Side-chain edits in a minibinder against the cation transport regulator ChaB

The binder covered a largely helical surface of ChaB, where exposed aromatic side chains lay among charged and polar ones. All structures and binding outcomes were computed, and no affinity measurement supports them.

Target sequence: MPYKKTDDLPSAVKDNLPDHAQEIYMAAFNNAWEEYRNPEKRRDDASHEETAHRVAWAAVKNKYEKDEETGNWKKKSE

Starting binder, 89 residues: SESAKELKEIIAKLKAIADRIDKAEPSEASAIRDELKDVANDFMDLLADMGSESSSEDVRLIFRLIDSIMAKIKRKEAEYKAATGDNND

The predicted pose of the binder on its target:
Amino acid sequence: MPYKKTDDLPSAVKDNLPDHAQEIYMAAFNNAWEEYRNPEKRRDDASHEETAHRVAWAAVKNKYEKDEETGNWKKKSE
Amino acid sequence: SESAKELKEIIAKLKAIADRIDKAEPSEASAIRDELKDVANDFMDLLADMGSESSSEDVRLIFRLIDSIMAKIKRKEAEYKAATGDNND
């Protein structure tokens, strides 16, 4: 199911990532969810959800990396 | 598959954390949050690296377990703050 605001994101995301990374996650998730949704395949919702999460996390990792000193996620250096 | 085994290991860790938070004193919740954070990071790294597989139900379960555990952690942290007036680090 698409997310309407970052507070709706799973705890693995909203309680773990900075606000901008959460916006990236939500946008990528919602786009992937709509792209891969197949109403004719009523029973692959878990697979579509997994795909959308995977795409969203990949989008975040393009811009963010874990700070090994703090364990928090920070924007990558350009 | 290798990814399927790794997901099962993450589920086992989360179930152990869920048991710990259920039995925890409110003062212990912050430390359990740190442990949950580590497991959540391991899961998200695995999710980024895995290919398309028939493990989608385990992925869904992991997200739901983390949500449930975090809700319990937040309730115990609030109980501790109300009882002591302290802010946890």

Binder helix 2 lay against target N16, Y25, H53, R54, W57, K61 and W73. Helix 3 covered target P10 to A12, D15 and the stretch from A46 to H53. Each step edited the parent, meaning the best design up to that point.

Step 1. V59L and D67R replaced a valine resting on target E50 and an aspartate hydrogen-bonded to the side chain and backbone of target S11. The prediction was strongly unfavorable, and the parent was kept. No reliable pose emerged. Arginine probably could not replace aspartate as a hydrogen-bond acceptor, although leucine may have contributed.

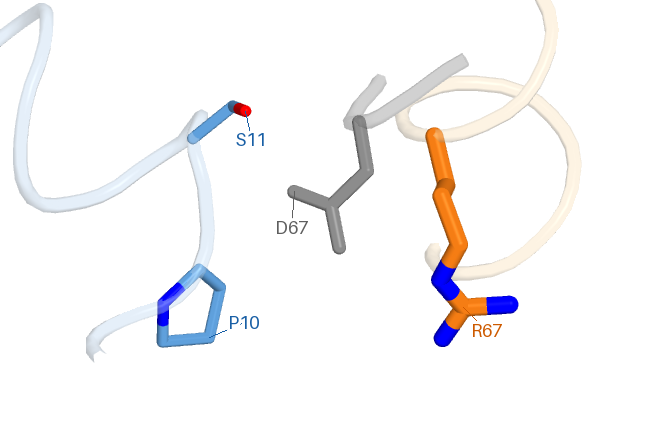
D67R beside target P10 and S11, with the old side chain gray, the new one orange and target residues blue. Dashes in these pictures mark polar contacts in a single prediction; only those that persist from model to model count as bonds in the text.

Step 2. D22N in helix 1 and K81R in helix 3 altered residues without stable target contacts. Predicted binding was essentially level with the parent, which stayed. Both new residues remained off the interface, consistent with that result, although binder A48 lost contact with target W57.

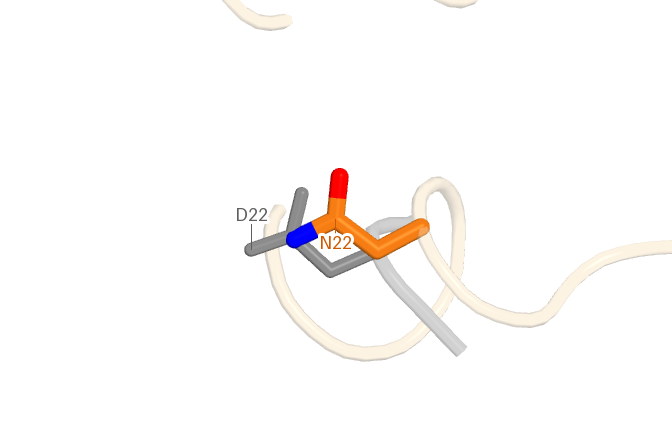
D22N, with no target residue near enough to be drawn.

Step 3. A48W and K74Y replaced an alanine against target W57 and a lysine paired with target D15, close to target K14. The edits weakened predicted binding and were dropped. The tryptophan reached target W57, A58 and K61, but the tyrosine made no lasting contact. Binder D45 also lost target K61, and binder M44 lost target Y25. Lost salt bridges may have outweighed the added packing.

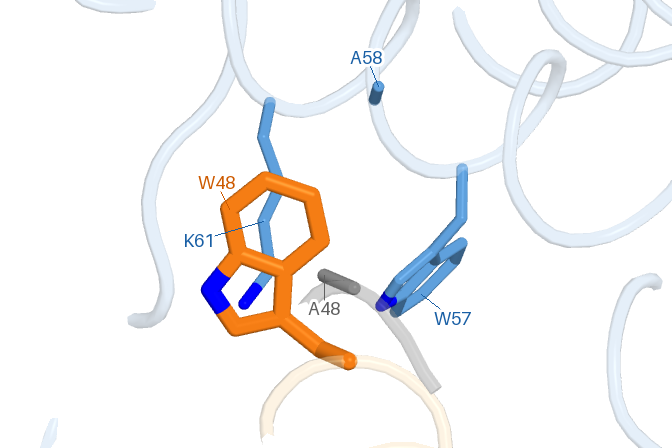
A48W with target W57, A58 and K61.

Step 4. L47F and I66L changed a leucine lying on target H53 and R54 and an isoleucine on target S11 and A12. Engineered into the parent, they were predicted to loosen binding greatly and were discarded. The binder had no dependable placement. Both edits kept hydrophobic character, suggesting that shape mattered at one or both sites.

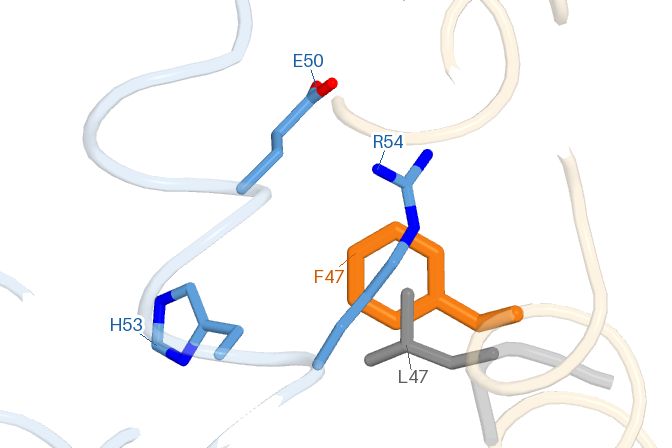
L47F with target E50, H53 and R54.

Step 5. N41D and S52G changed an asparagine hydrogen-bonded to target N16 and W73 and a loop serine grazing target R54. Predicted affinity improved, and this variant became the parent. D41 kept those hydrogen bonds, packed against target K66 and W73, and formed a salt bridge with that lysine, while G52 still only grazed the target. Binder A40 gained contact with target A12, and binder L47 with target E50. The charge pair plausibly helped, but neither edit was tested alone.

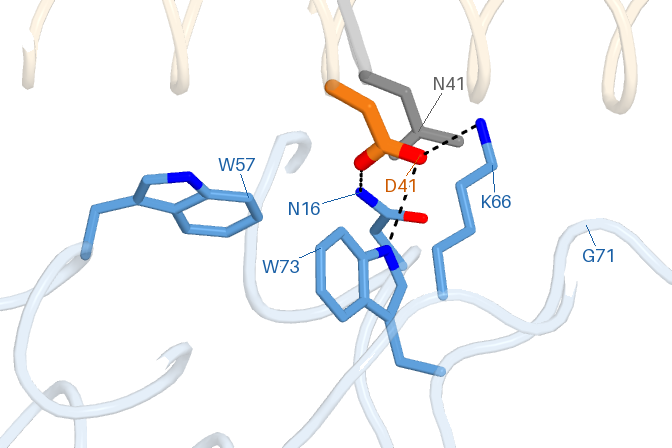
N41D with target N16, W57, K66, G71 and W73.

Step 6. K37R and V59L replaced a lysine hydrogen-bonded to target N72 and the valine on target E50. The computed effect was unfavorable, so neither was retained. R37 kept the N72 bond and added bonds to the backbone of target T70 and G71. L59 still met target E50, but binder L47 no longer did. These contacts did not clearly explain the decline.

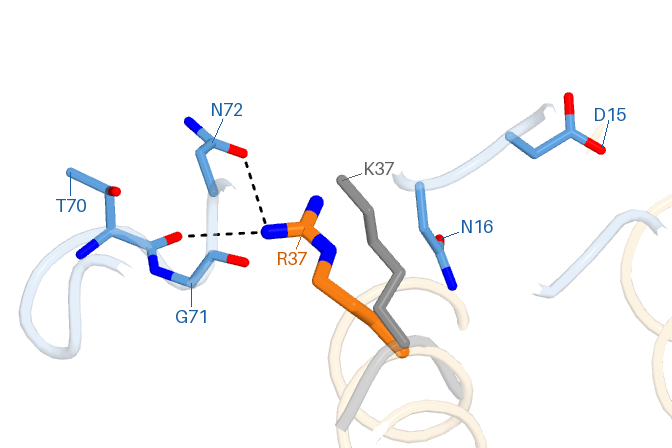
K37R with target D15, N16, T70, G71 and N72.

Step 7. L47M and D67V replaced the leucine on target E50, H53 and R54 and the aspartate bonded to target S11. In prediction this was a large regression from the parent, which was kept. No convincing complex formed. Valine cannot hydrogen-bond through its side chain, and flexible methionine may have fitted less well than leucine.

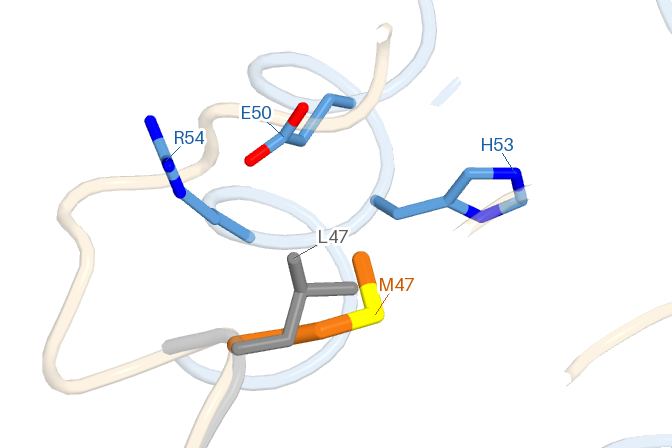
L47M, overlaid on the parent's pose, with target E50, H53 and R54.

Step 8. K37L and A48V changed the lysine bonded to target N72 and an alanine now only brushing target R54 and W57. The pair improved predicted binding and was carried forward. L37 gave up the hydrogen bond and rested on target N16, while V48 packed against target R54, W57 and A58. Modest nonpolar side chains probably filled space without displacing their neighbours, though their separate contributions were unresolved.

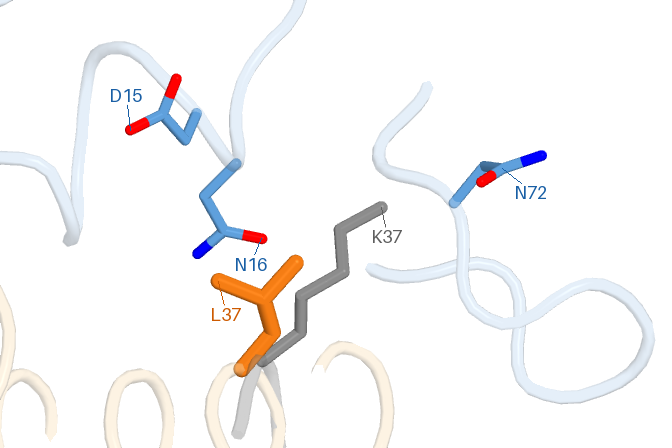
K37L with target D15, N16 and N72.

Step 9. L47E and F63M replaced the leucine on target E50, H53 and R54 and a phenylalanine on target P10 and H53. Built into the parent, they loosened modelled binding sharply and were not kept. M63 retained the phenylalanine's partners. E47 still touched target R54 but placed a negative charge beside target E50, making repulsion a likely contributor.

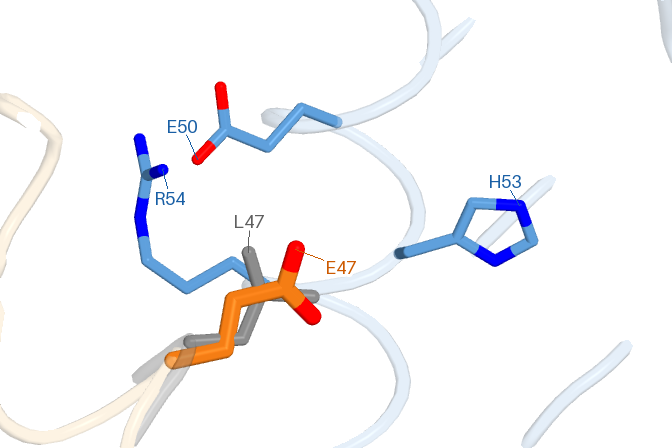
L47E with target E50, H53 and R54.

Step 10. L37W and L47Y put aromatic rings in place of the leucines on target N16 and on target E50, H53 and R54. Expected affinity was severely compromised, and the parent stood. The pose was uncertain. As in step 4, a ring at binder position 47 may have been too bulky, but so may the tryptophan.

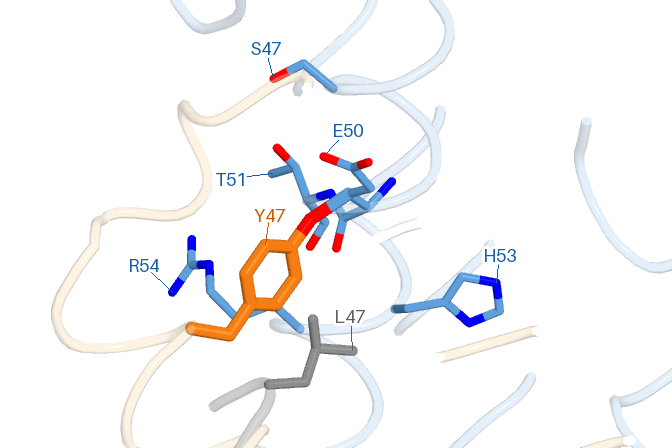
L47Y with target S47, E50, T51, H53 and R54.

Step 11. R33S and D45E changed an arginine skimming target D15 and an aspartate that hydrogen-bonded to target W57 and paired with target K61. The prediction was highly unfavorable, and both were rejected. No trustworthy pose was obtained. Glutamate preserved the charge, so its extra length may have upset the geometry, although losing the arginine could also have mattered.

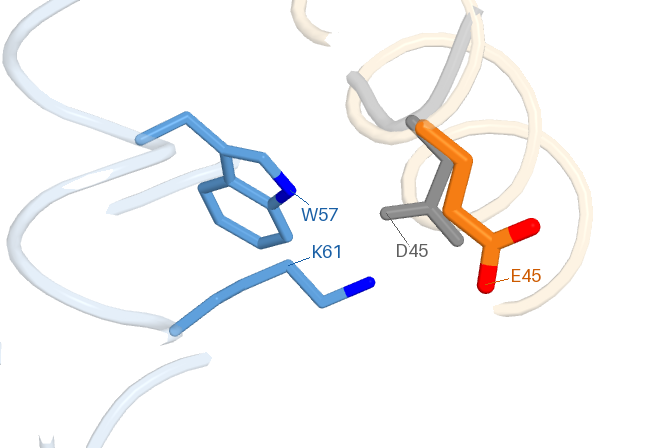
D45E, overlaid on the parent's pose, with target W57 and K61.

Step 12. D49A and V59S altered an aspartate with no persistent target contact and the valine on target E50. Predicted binding showed no real change from the parent, which remained. A49 stayed clear of the target and S59 still touched target E50, suggesting that position 59 did not need a hydrophobic side chain.

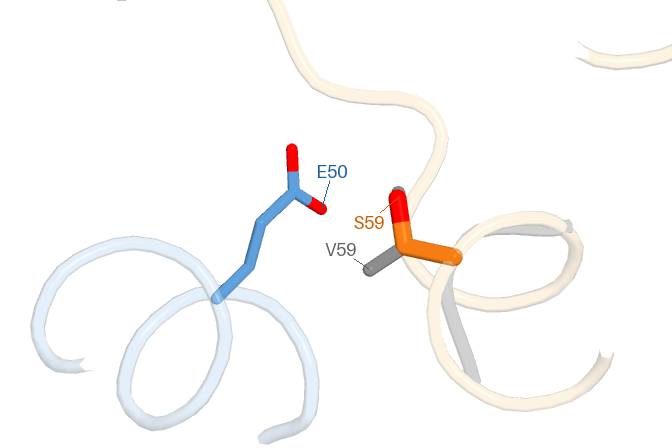
V59S with target E50.

Step 13. D45E and I66S replaced the aspartate engaging target W57 and K61 and the isoleucine on target S11 and A12. They greatly weakened predicted binding and were dropped. E45 kept the salt bridge but lost the W57 hydrogen bond, and S66 scarcely reached target S11. Either loss could have been responsible, though the shared result with step 11 cast suspicion on D45E.

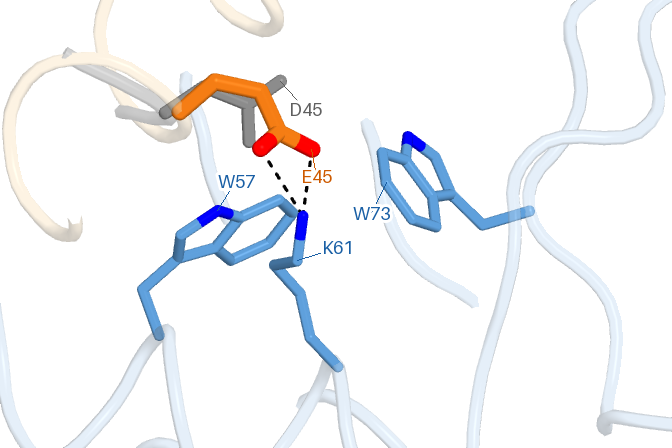
D45E with target W57, K61 and W73.

Step 14. D41N reverted the aspartate engaging target N16, K66 and W73, and S55Y changed a loop serine without steady contacts. Together they roughly preserved computed binding, and the parent was retained. N41 lost the salt bridge and the W73 hydrogen bond, while binder Y55 and S56 gained backbone hydrogen bonds to target E50. Either these compensated, or the salt bridge mattered less than step 5 suggested.

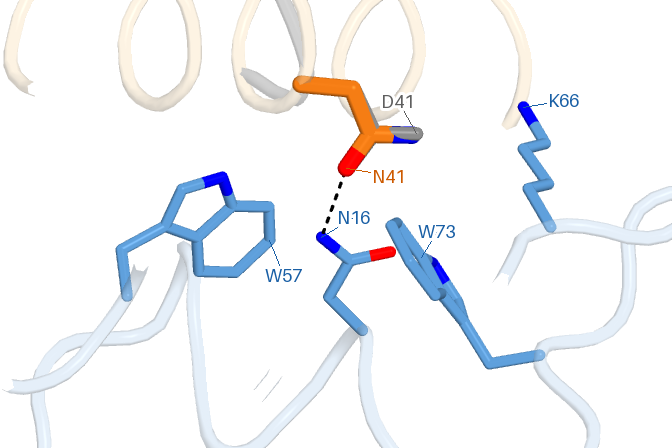
D41N with target N16, W57, K66 and W73.

Step 15. M44T and F63M replaced a methionine on target Y25 and W57 and the phenylalanine on target P10 and H53. Predicted affinity was heavily compromised, leaving the parent in place. The model found no secure pose. Threonine was probably too short to span the target's rings, and F63M had also accompanied the large decline in step 9.

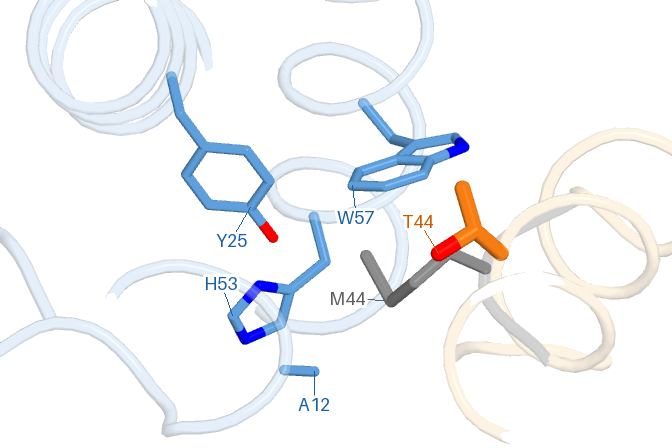
M44T, overlaid on the parent's pose, with target A12, Y25, H53 and W57.

Step 16. G52Y and V59A changed the loop glycine grazing target R54 and the valine on target E50. The modelled effect was about neutral, and neither was adopted. Y52 made only glancing contact with target R54 and A59 lost its contact, so both positions appeared peripheral.

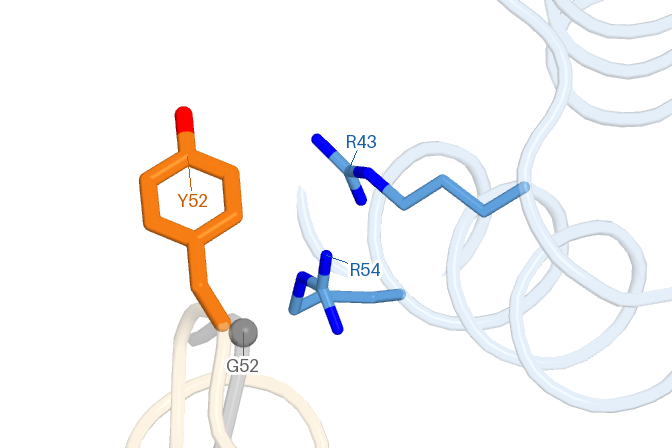
G52Y with target R43 and R54.

Step 17. L47Q and K74Q replaced the leucine on target E50, H53 and R54 and the lysine paired with target D15. This was a predicted regression from the parent, which was kept. Q47 only brushed target H53 and R54, and Q74 held target D15 by a hydrogen bond instead of a salt bridge. Poorer packing and the lost charge pair may both have contributed.

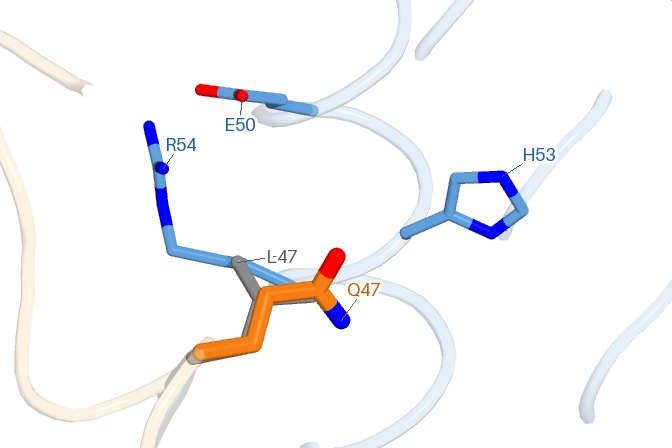
L47Q with target E50, H53 and R54.

Step 18. L37V and D41L changed the leucine on target N16 and the aspartate engaging target N16, K66 and W73. The edits weakened expected binding and were discarded. V37 still touched target N16. L41 lay against target W57 and K66 without polar bonds, and binder D38 lost its salt bridge to that lysine. Read with step 14, this suggested that hydrogen bonding at position 41 mattered more than charge.

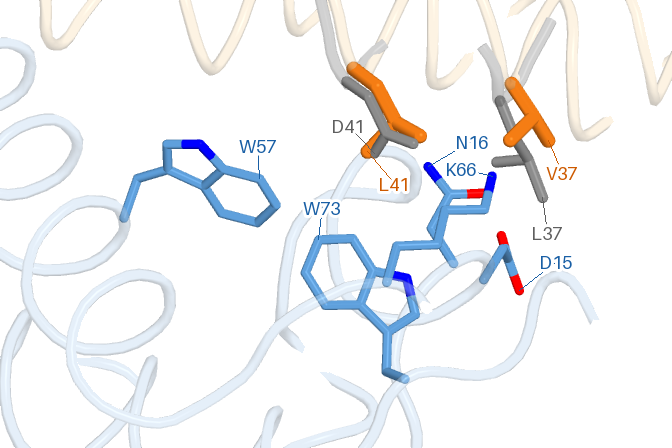
D41L and L37V with target D15, N16, W57, K66 and W73.

Step 19. R60E and F63H replaced an arginine resting on target A46 and the phenylalanine on target P10 and H53. Placed in the parent, they were predicted to loosen binding markedly and were not retained. E60 sat near the similarly charged target E49, H63 lost target P10, and binder L47 slipped off target H53 and R54. Repulsion and reduced packing probably combined.

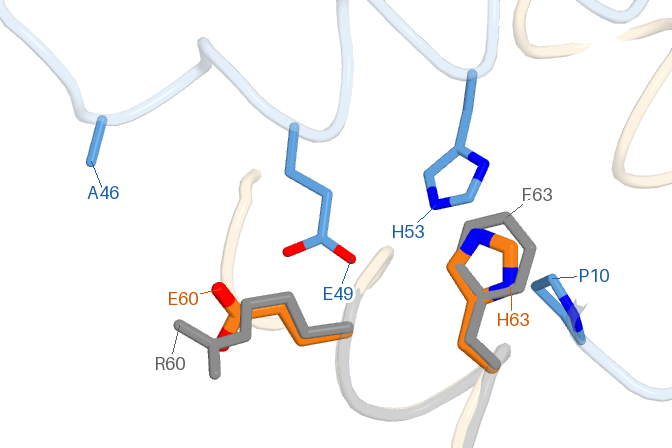
R60E and F63H with target P10, A46, E49 and H53.

The best design overall came from step 8 and carried K37L, N41D, A48V and S52G. Its interface was confidently modelled, and its predicted binding was far better than that of the starting binder.

Final binder: SESAKELKEIIAKLKAIADRIDKAEPSEASAIRDELLDVADDFMDLLVDMGGESSSEDVRLIFRLIDSIMAKIKRKEAEYKAATGDNND

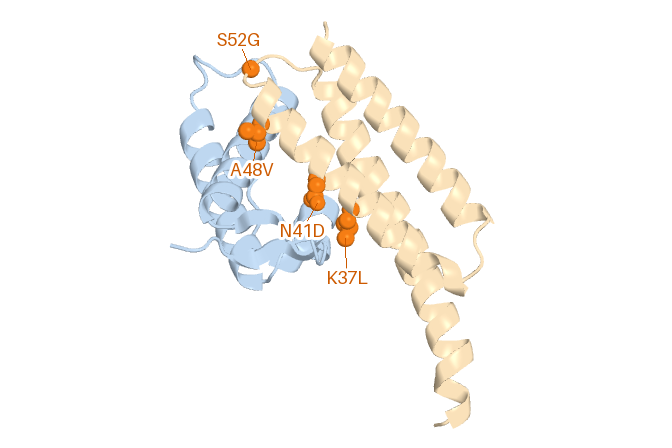
The final complex, with the target pale blue, the binder pale orange and side chains that differ from the start as orange spheres.

With the caveat that all edits came in pairs, the predictions favored a hydrophobic core of closely fitted side chains. Binder M44 lay on target Y25 and W57, L47 on target E50, H53 and R54, F63 on target P10 and H53, and I66 on target S11 and A12. Moderate nonpolar residues suited binder positions 37 and 48.

Around that core, they favored aspartate at binder 45 for target W57 and K61, aspartate at 67 for target S11, lysine at 74 for target D15, and a short hydrogen-bonding residue at 41 for target N16 and W73. Binder positions 22, 49, 52, 55 and 81 appeared tolerant, and 59 accepted smaller residues. The predictions argued against acidic residues at 47 or 60 beside the target's glutamates, large rings at 37, 47 or 48, and even conservative replacements of L47, F63 or D45.